Scientist: The target is a putative phage head-tail adaptor, or possibly one domain of it: MDTSRAPSFSVMGIIKKDNGIGGHIEKEEELFKIQGYLDLLTGDETNTNNAFIQESSHILISDYREDISNKNWIIDSKNNRYNIVLVDDPVSMHNHLEIYLKFIGEHNV

The starting design is a 65-residue minibinder: QEKLSEEEAEELKKMAREILKDYPDNKIIRNYYEYFMELVDSGEASKKTHKREFRRFVKLIERAQ

A model of the two together, with the target as the first chain:
């Protein structure tokens, strides 16, 4: 499919791992990759009543999936980090996602 | 809460259809197109919403080039 040519992005999350003695440690890991198109939001797109969208700098348009939420963040191919502000499934049609992002900066592990 | 006229709806659909012809195998673009056409056909969204969503479709195309 032509979507195989779309840019790829890492979807990051926190994984809780058992420390073997009744506690847990948390590690930040890539959960999976998605393909999509990343773009800057314009004033027209952020001029809404939704405070979360107003705080967003970018939007990522991808195929529909259910396992991305605002608990995740995005790393692009240039190692830039974006926090997920809102994951929107427009009109609940399950056609695509509109993932509103806040640019944070260059990601350092 | 201004709605699209029938003429405006047909013009938007025609423009979206022409755009899709250049990207027949791009799943992300096709899925956005289907969403947009369904939104227009429903008649429930405002004219402002339709214009915003069409502009977003155009920007998506620019990124896919």
């Amino acid at each position: 499919m032509d979507t195989s040519r779309a840019p790829s992005f890492s979807v990051m999350g926190i994984i809780k791992k058992d420390n073997g003695i009744g506690g847990h440690i948390e590690k930040e890991e890539e959960l999976f990759k998605i393909q999509g198109y990343l773009d800057l939001l314009t004033g027209d797109e952020t001029n809404t009543n939704n405070a979360f969208i107003q705080e967003s700098s970018h939007i990522l348009i991808s195929d529909y999936r259910e396992d991305i939420s605002n608990k995740n963040w995005i790393i692009d191919s240039k190692n830039n980090r974006y926090n997920i502000v809102l994951v929107d499934d427009p009109v609940s049609m399950h056609n695509h996602l509109e993932i509103y992002l806040k640019f944070i900066g260059e990601h350092n592990v | 809460q201004e709605k699209l006229s029938e003429e405006e709806a047909e013009e938007l659909k025609k423009m979206a259809r022409e755009i899709l012809k250049d990207y027949p195998d791009n799943k992300i673009i096709r899925n956005y197109y289907e969403y947009f056409m369904e939104l227009v056909d429903s008649g429930e969204a405002s004219k402002k919403t339709h214009k915003r969503e069409f502009r977003r479709f155009v920007k998506l195309i620019e990124r896919a080039q």

How does it sit?

Colleague: Binder helices 2 and 3 cover target strand residues Y37 and I61, with salt bridges to nearby acidic residues. The loop before helix 2 meets the target's N-terminus. Every structure and binding effect here is a prediction, not an experimental result.

Scientist: What does the first step, L39I+L60R, do?

Colleague: Binder L39 grazes target V91, while L60 rests on target Y37 and I61. The predicted effect is negative, with no reliable pose. A charge on that hydrophobic patch may be costly, but either substitution could be responsible.

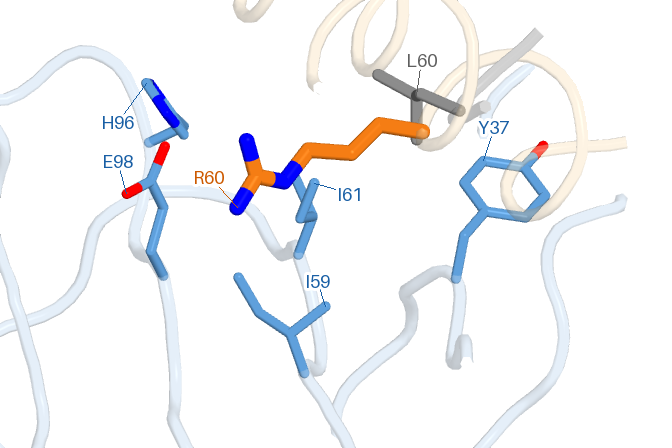
L60R overlaid on the earlier pose near target Y37 and I61, with the old side chain gray, the new orange and target residues blue. Here and below, any dashes link polar atoms that lie close in one sampled model; the text goes by what most predictions agree on, which may be fewer bonds.

Scientist: And E34Q+L60I?

Colleague: Binder E34 brushes target M93 and N95, and L60 again starts on the patch. The predicted effect is negative, and the placement is uncertain. Isoleucine's branch near the backbone may fit poorly, though E34Q clouds the comparison.

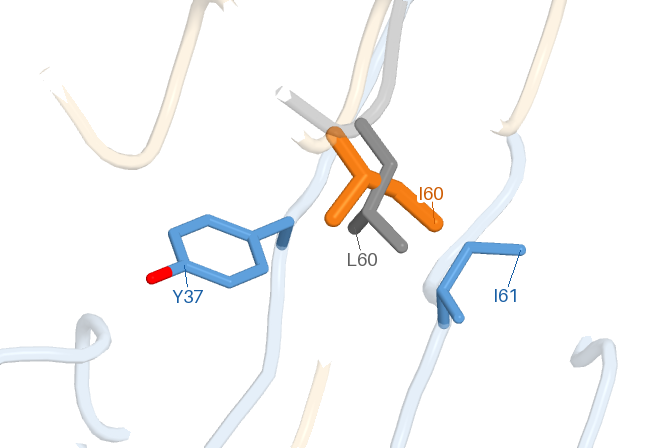
L60I beside target Y37 and I61.

Scientist: What about Y23F+N26D, in the loop?

Colleague: Binder Y23 has no lasting contact; N26 touches target D2 and hydrogen-bonds to target Y37. The pair has a strongly positive predicted effect and becomes the running best. D26 hydrogen-bonds to target S4, Y37 and the R5 backbone, while F23 grazes R5. Binder K27 and I28 also gain contacts, though Y32 and R56 leave target I61. The carboxylate plausibly anchors the target's N-terminus, but neither substitution is tested alone.

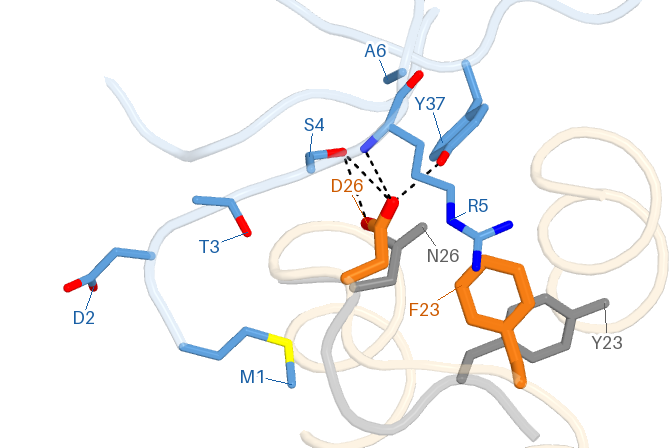
Y23F+N26D with target M1 through A6 and Y37.

Scientist: How does R52Y fare?

Colleague: Binder R52 lies against target E45. The predicted effect is strongly negative. Tyrosine touches and hydrogen-bonds to E45, but binder K59 loses its bond to the target L40 backbone. Removing positive charge beside an acidic loop or helix edge may explain it.

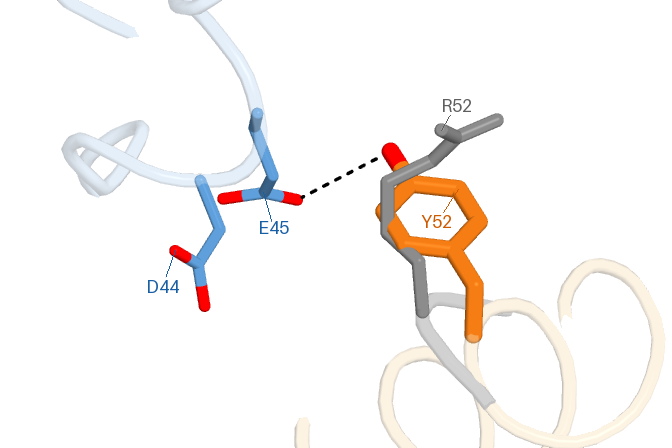
R52Y near target D44 and E45.

Scientist: And K59R+L60M?

Colleague: Binder K59 forms salt bridges with target D39 and E45, and L60 covers Y37 and I61. With a positive predicted effect, this becomes the running best. R59 concentrates on D39, and M60 keeps both hydrophobic contacts. Binder Y32 and R56 regain target I61, R56 trades target E98 for D39, and binder N31 loses its bond to target D63. Flexible methionine may let its neighbors settle, though R59 could equally matter.

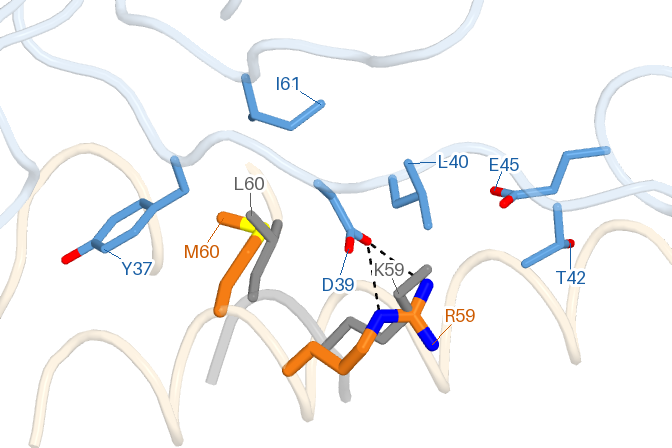
K59R+L60M with target Y37, D39, E45 and I61.

Scientist: What does K14E do in helix 1?

Colleague: Binder K14 has no regular target partner. The predicted effect is neutral, so lysine stays. Glutamate finds no partner either, probably being too far away.

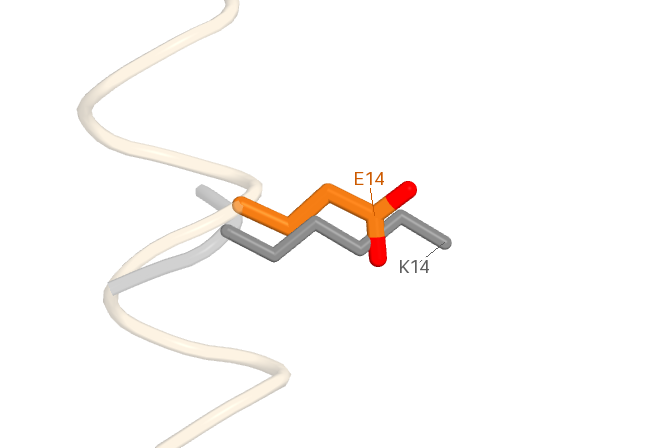
K14E, with no target residue close enough to draw.

Scientist: And A64F?

Colleague: Binder A64 touches target R5 and Y37, with a backbone hydrogen bond to R5. Here the predicted effect is sharply negative. Phenylalanine keeps only the R5 packing, and binder R56 leaves target D39, I59 and I61 for E98. The ring probably crowds helix 3 out of position.

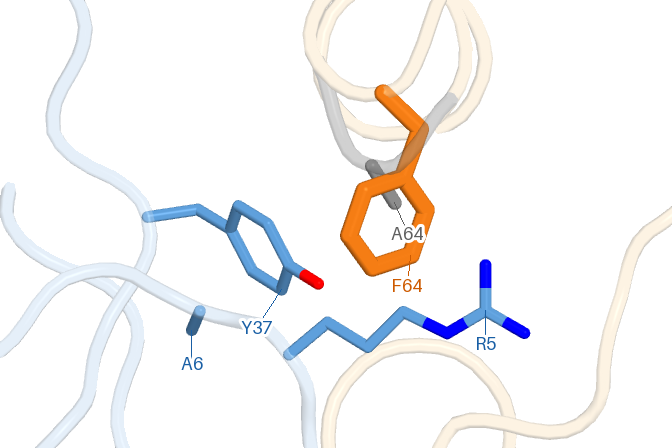
A64F near target R5, A6 and Y37.

Scientist: What happens with I29L?

Colleague: Binder I29 leans on target Y37. The predicted effect is negligible, and isoleucine stays. Leucine makes the same contact, suggesting either shape serves.

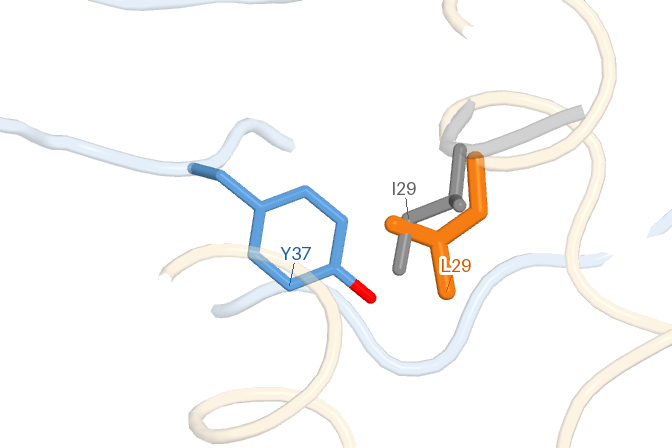
I29L beside target Y37.

Scientist: And P24Q?

Colleague: Binder P24 sits against target R5. The predicted effect is positive, giving a new running best. Glutamine has no steady contact itself, but binder F23 now packs against R5, and the D22 and D25 backbones hydrogen-bond to target R5 and T3, respectively. Binder R30 loses its salt bridge to target D2. Removing proline's constraint presumably lets the loop fit more closely.

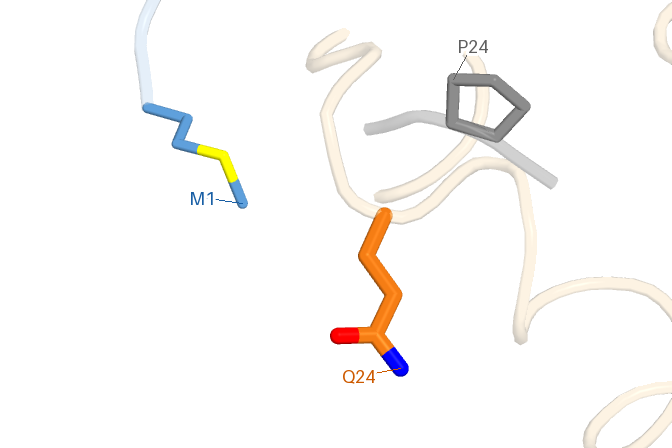
P24Q near target M1, with the old binder overlaid on the new pose.

Scientist: What about I28P+I29V?

Colleague: Binder I28 nestles among target S4, Q35, Y37, I61 and S62, with I29 also on Y37. The predicted effect is heavily negative, and no dependable pose emerges. Proline may distort helix 2 and both substitutions shrink the packing surface, but their contributions cannot be separated.

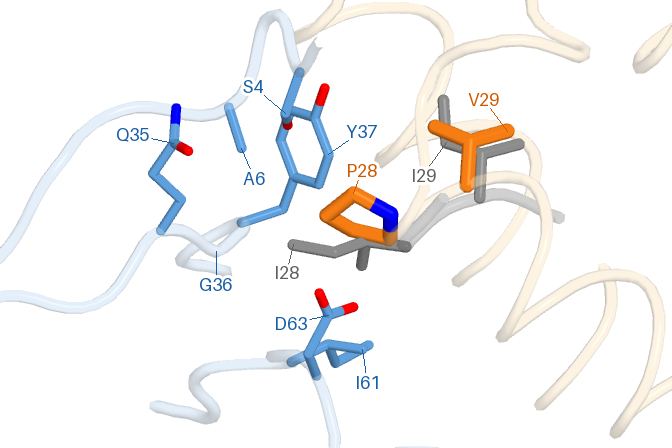
I28P+I29V near target S4, Q35, Y37 and I61.

Scientist: And S5T?

Colleague: Binder S5 makes no persistent target contact. The predicted effect is neutral, leaving serine in place. Threonine likewise stays clear of the interface.

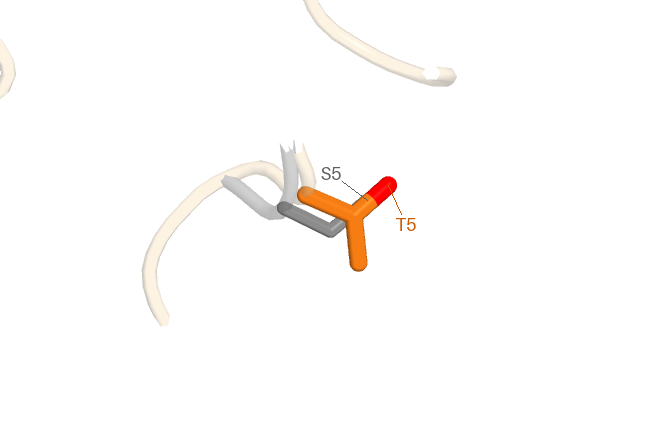
S5T, with no target residue within drawing range.

Scientist: How about D25L+M60V?

Colleague: Binder D25 forms a salt bridge with target R5 and a backbone bond to T3; M60 spans target Y37 and I61. Together they have a large negative predicted effect. L25 only skims T3, V60 no longer reaches I61, and binder D22 releases R5. Salt bridges rearrange elsewhere, with some gained. Lost charge and shorter reach are both plausible causes.

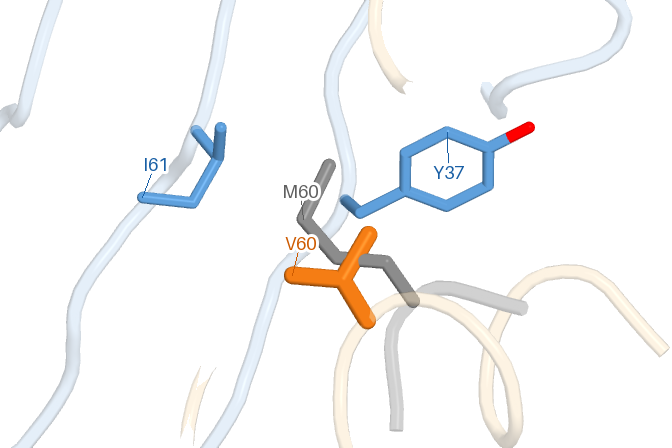
M60V beside target Y37 and I61.

Scientist: And D25H+R52H?

Colleague: Binder D25 again starts paired with target R5, and R52 against target E45. The predicted effect is strongly negative. H25 just grazes T3, and binder D22 and R30 lose hydrogen bonds to the target's N-terminal segment. H52 touches target D44 and E45, but histidine is usually uncharged, so either site may suffer from lost attraction.

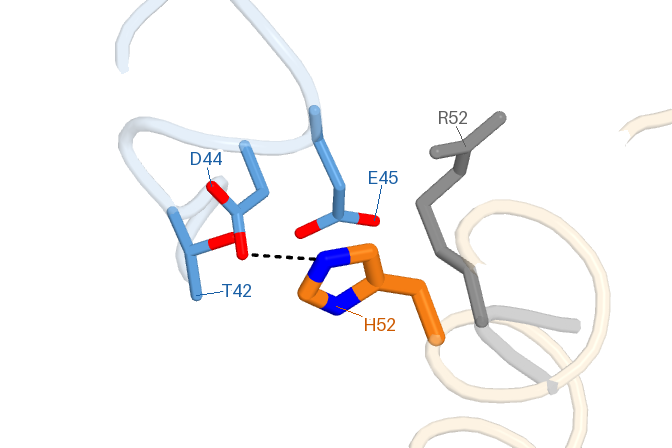
R52H near target T42, D44 and E45.

Scientist: What does I28V do alone?

Colleague: Binder I28 fills the hollow between target S4, Q35, Y37, I61 and S62. Its replacement has a large negative predicted effect. Valine retains only Y37, and binder R56 switches from target D39 to E98. One carbon less apparently leaves the hollow underfilled.

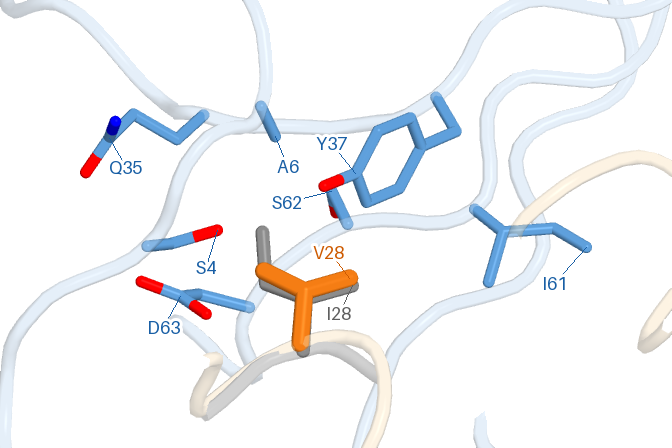
I28V among target S4, Q35, Y37, I61 and S62.

Scientist: And D26T+R63F?

Colleague: Binder D26 hydrogen-bonds to target S4, R5 and Y37; binder R63 lies on Y37 and bonds to the target L38 backbone. The predicted effect is strongly negative, without a trustworthy pose. Threonine lacks the carboxylate and phenylalanine cannot donate that bond, so either could be to blame.

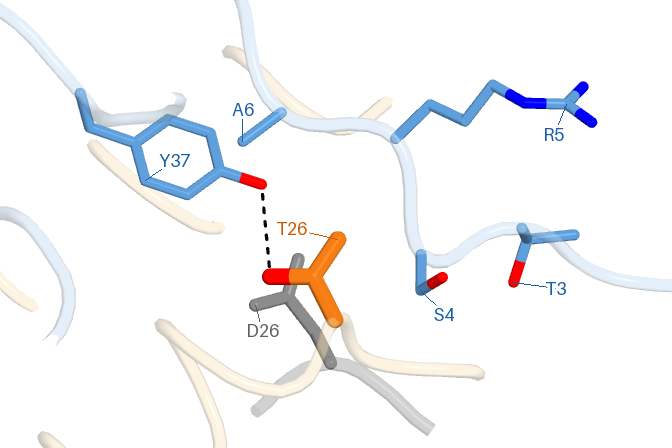
D26T near target S4, R5 and Y37.

Scientist: What about R55M?

Colleague: Binder R55 by now only brushes target D44. The predicted effect is neutral, so arginine stays. Methionine makes no lasting contact, and binder E53 comes near the like-charged target E45. The position seems peripheral.

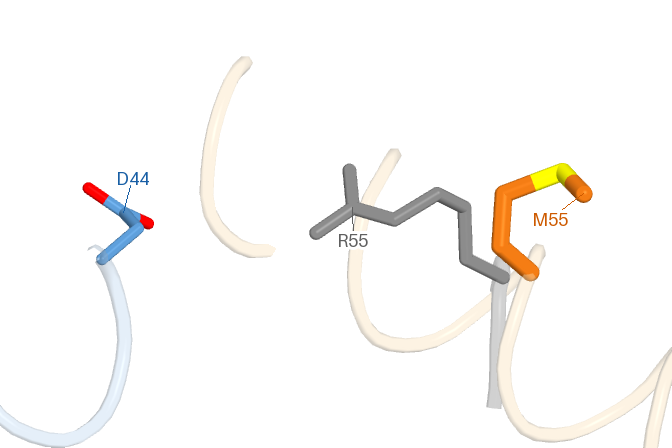
R55M near target D44.

Scientist: Which design comes out best overall?

Colleague: The one carrying Y23F+P24Q+N26D+K59R+L60M, predicted to be far better than the start, with a confidently modelled interface: QEKLSEEEAEELKKMAREILKDFQDDKIIRNYYEYFMELVDSGEASKKTHKREFRRFVRMIERAQ

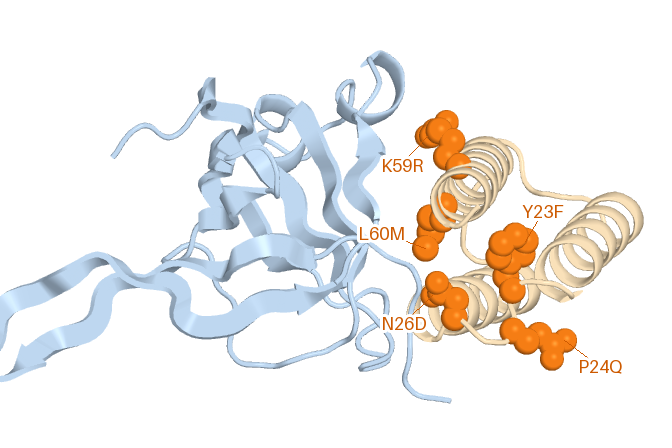
The final complex, with the target pale blue, the binder pale orange and side chains differing from the start as orange spheres.

Scientist: So what does this target want from a binder?

Colleague: The predictions favor close hydrophobic packing around target Y37 and I61: isoleucine at binder 28, isoleucine or leucine at 29, methionine at 60 and small alanine at 64. Binder Y32 and Y35 extend that surface toward target H96, though neither is varied.

For the target's N-terminus, they favor aspartates at binder 25 and 26 and glutamine over proline at 24. For the acidic region around target D39 and E45, they favor arginines at binder 52, 56 and 59, with R63 bonding to the neighboring backbone. Support for 25, 26, 59, 60 and 63 comes from paired substitutions, and for 56 from contacts alone.

Binder 5, 14 and 55 appear tolerant. The predictions argue against shrinking 28, adding bulk at 64 or putting tyrosine at 52 and, less certainly, against removing the loop's acidic side chains or placing a charged or beta-branched residue at 60.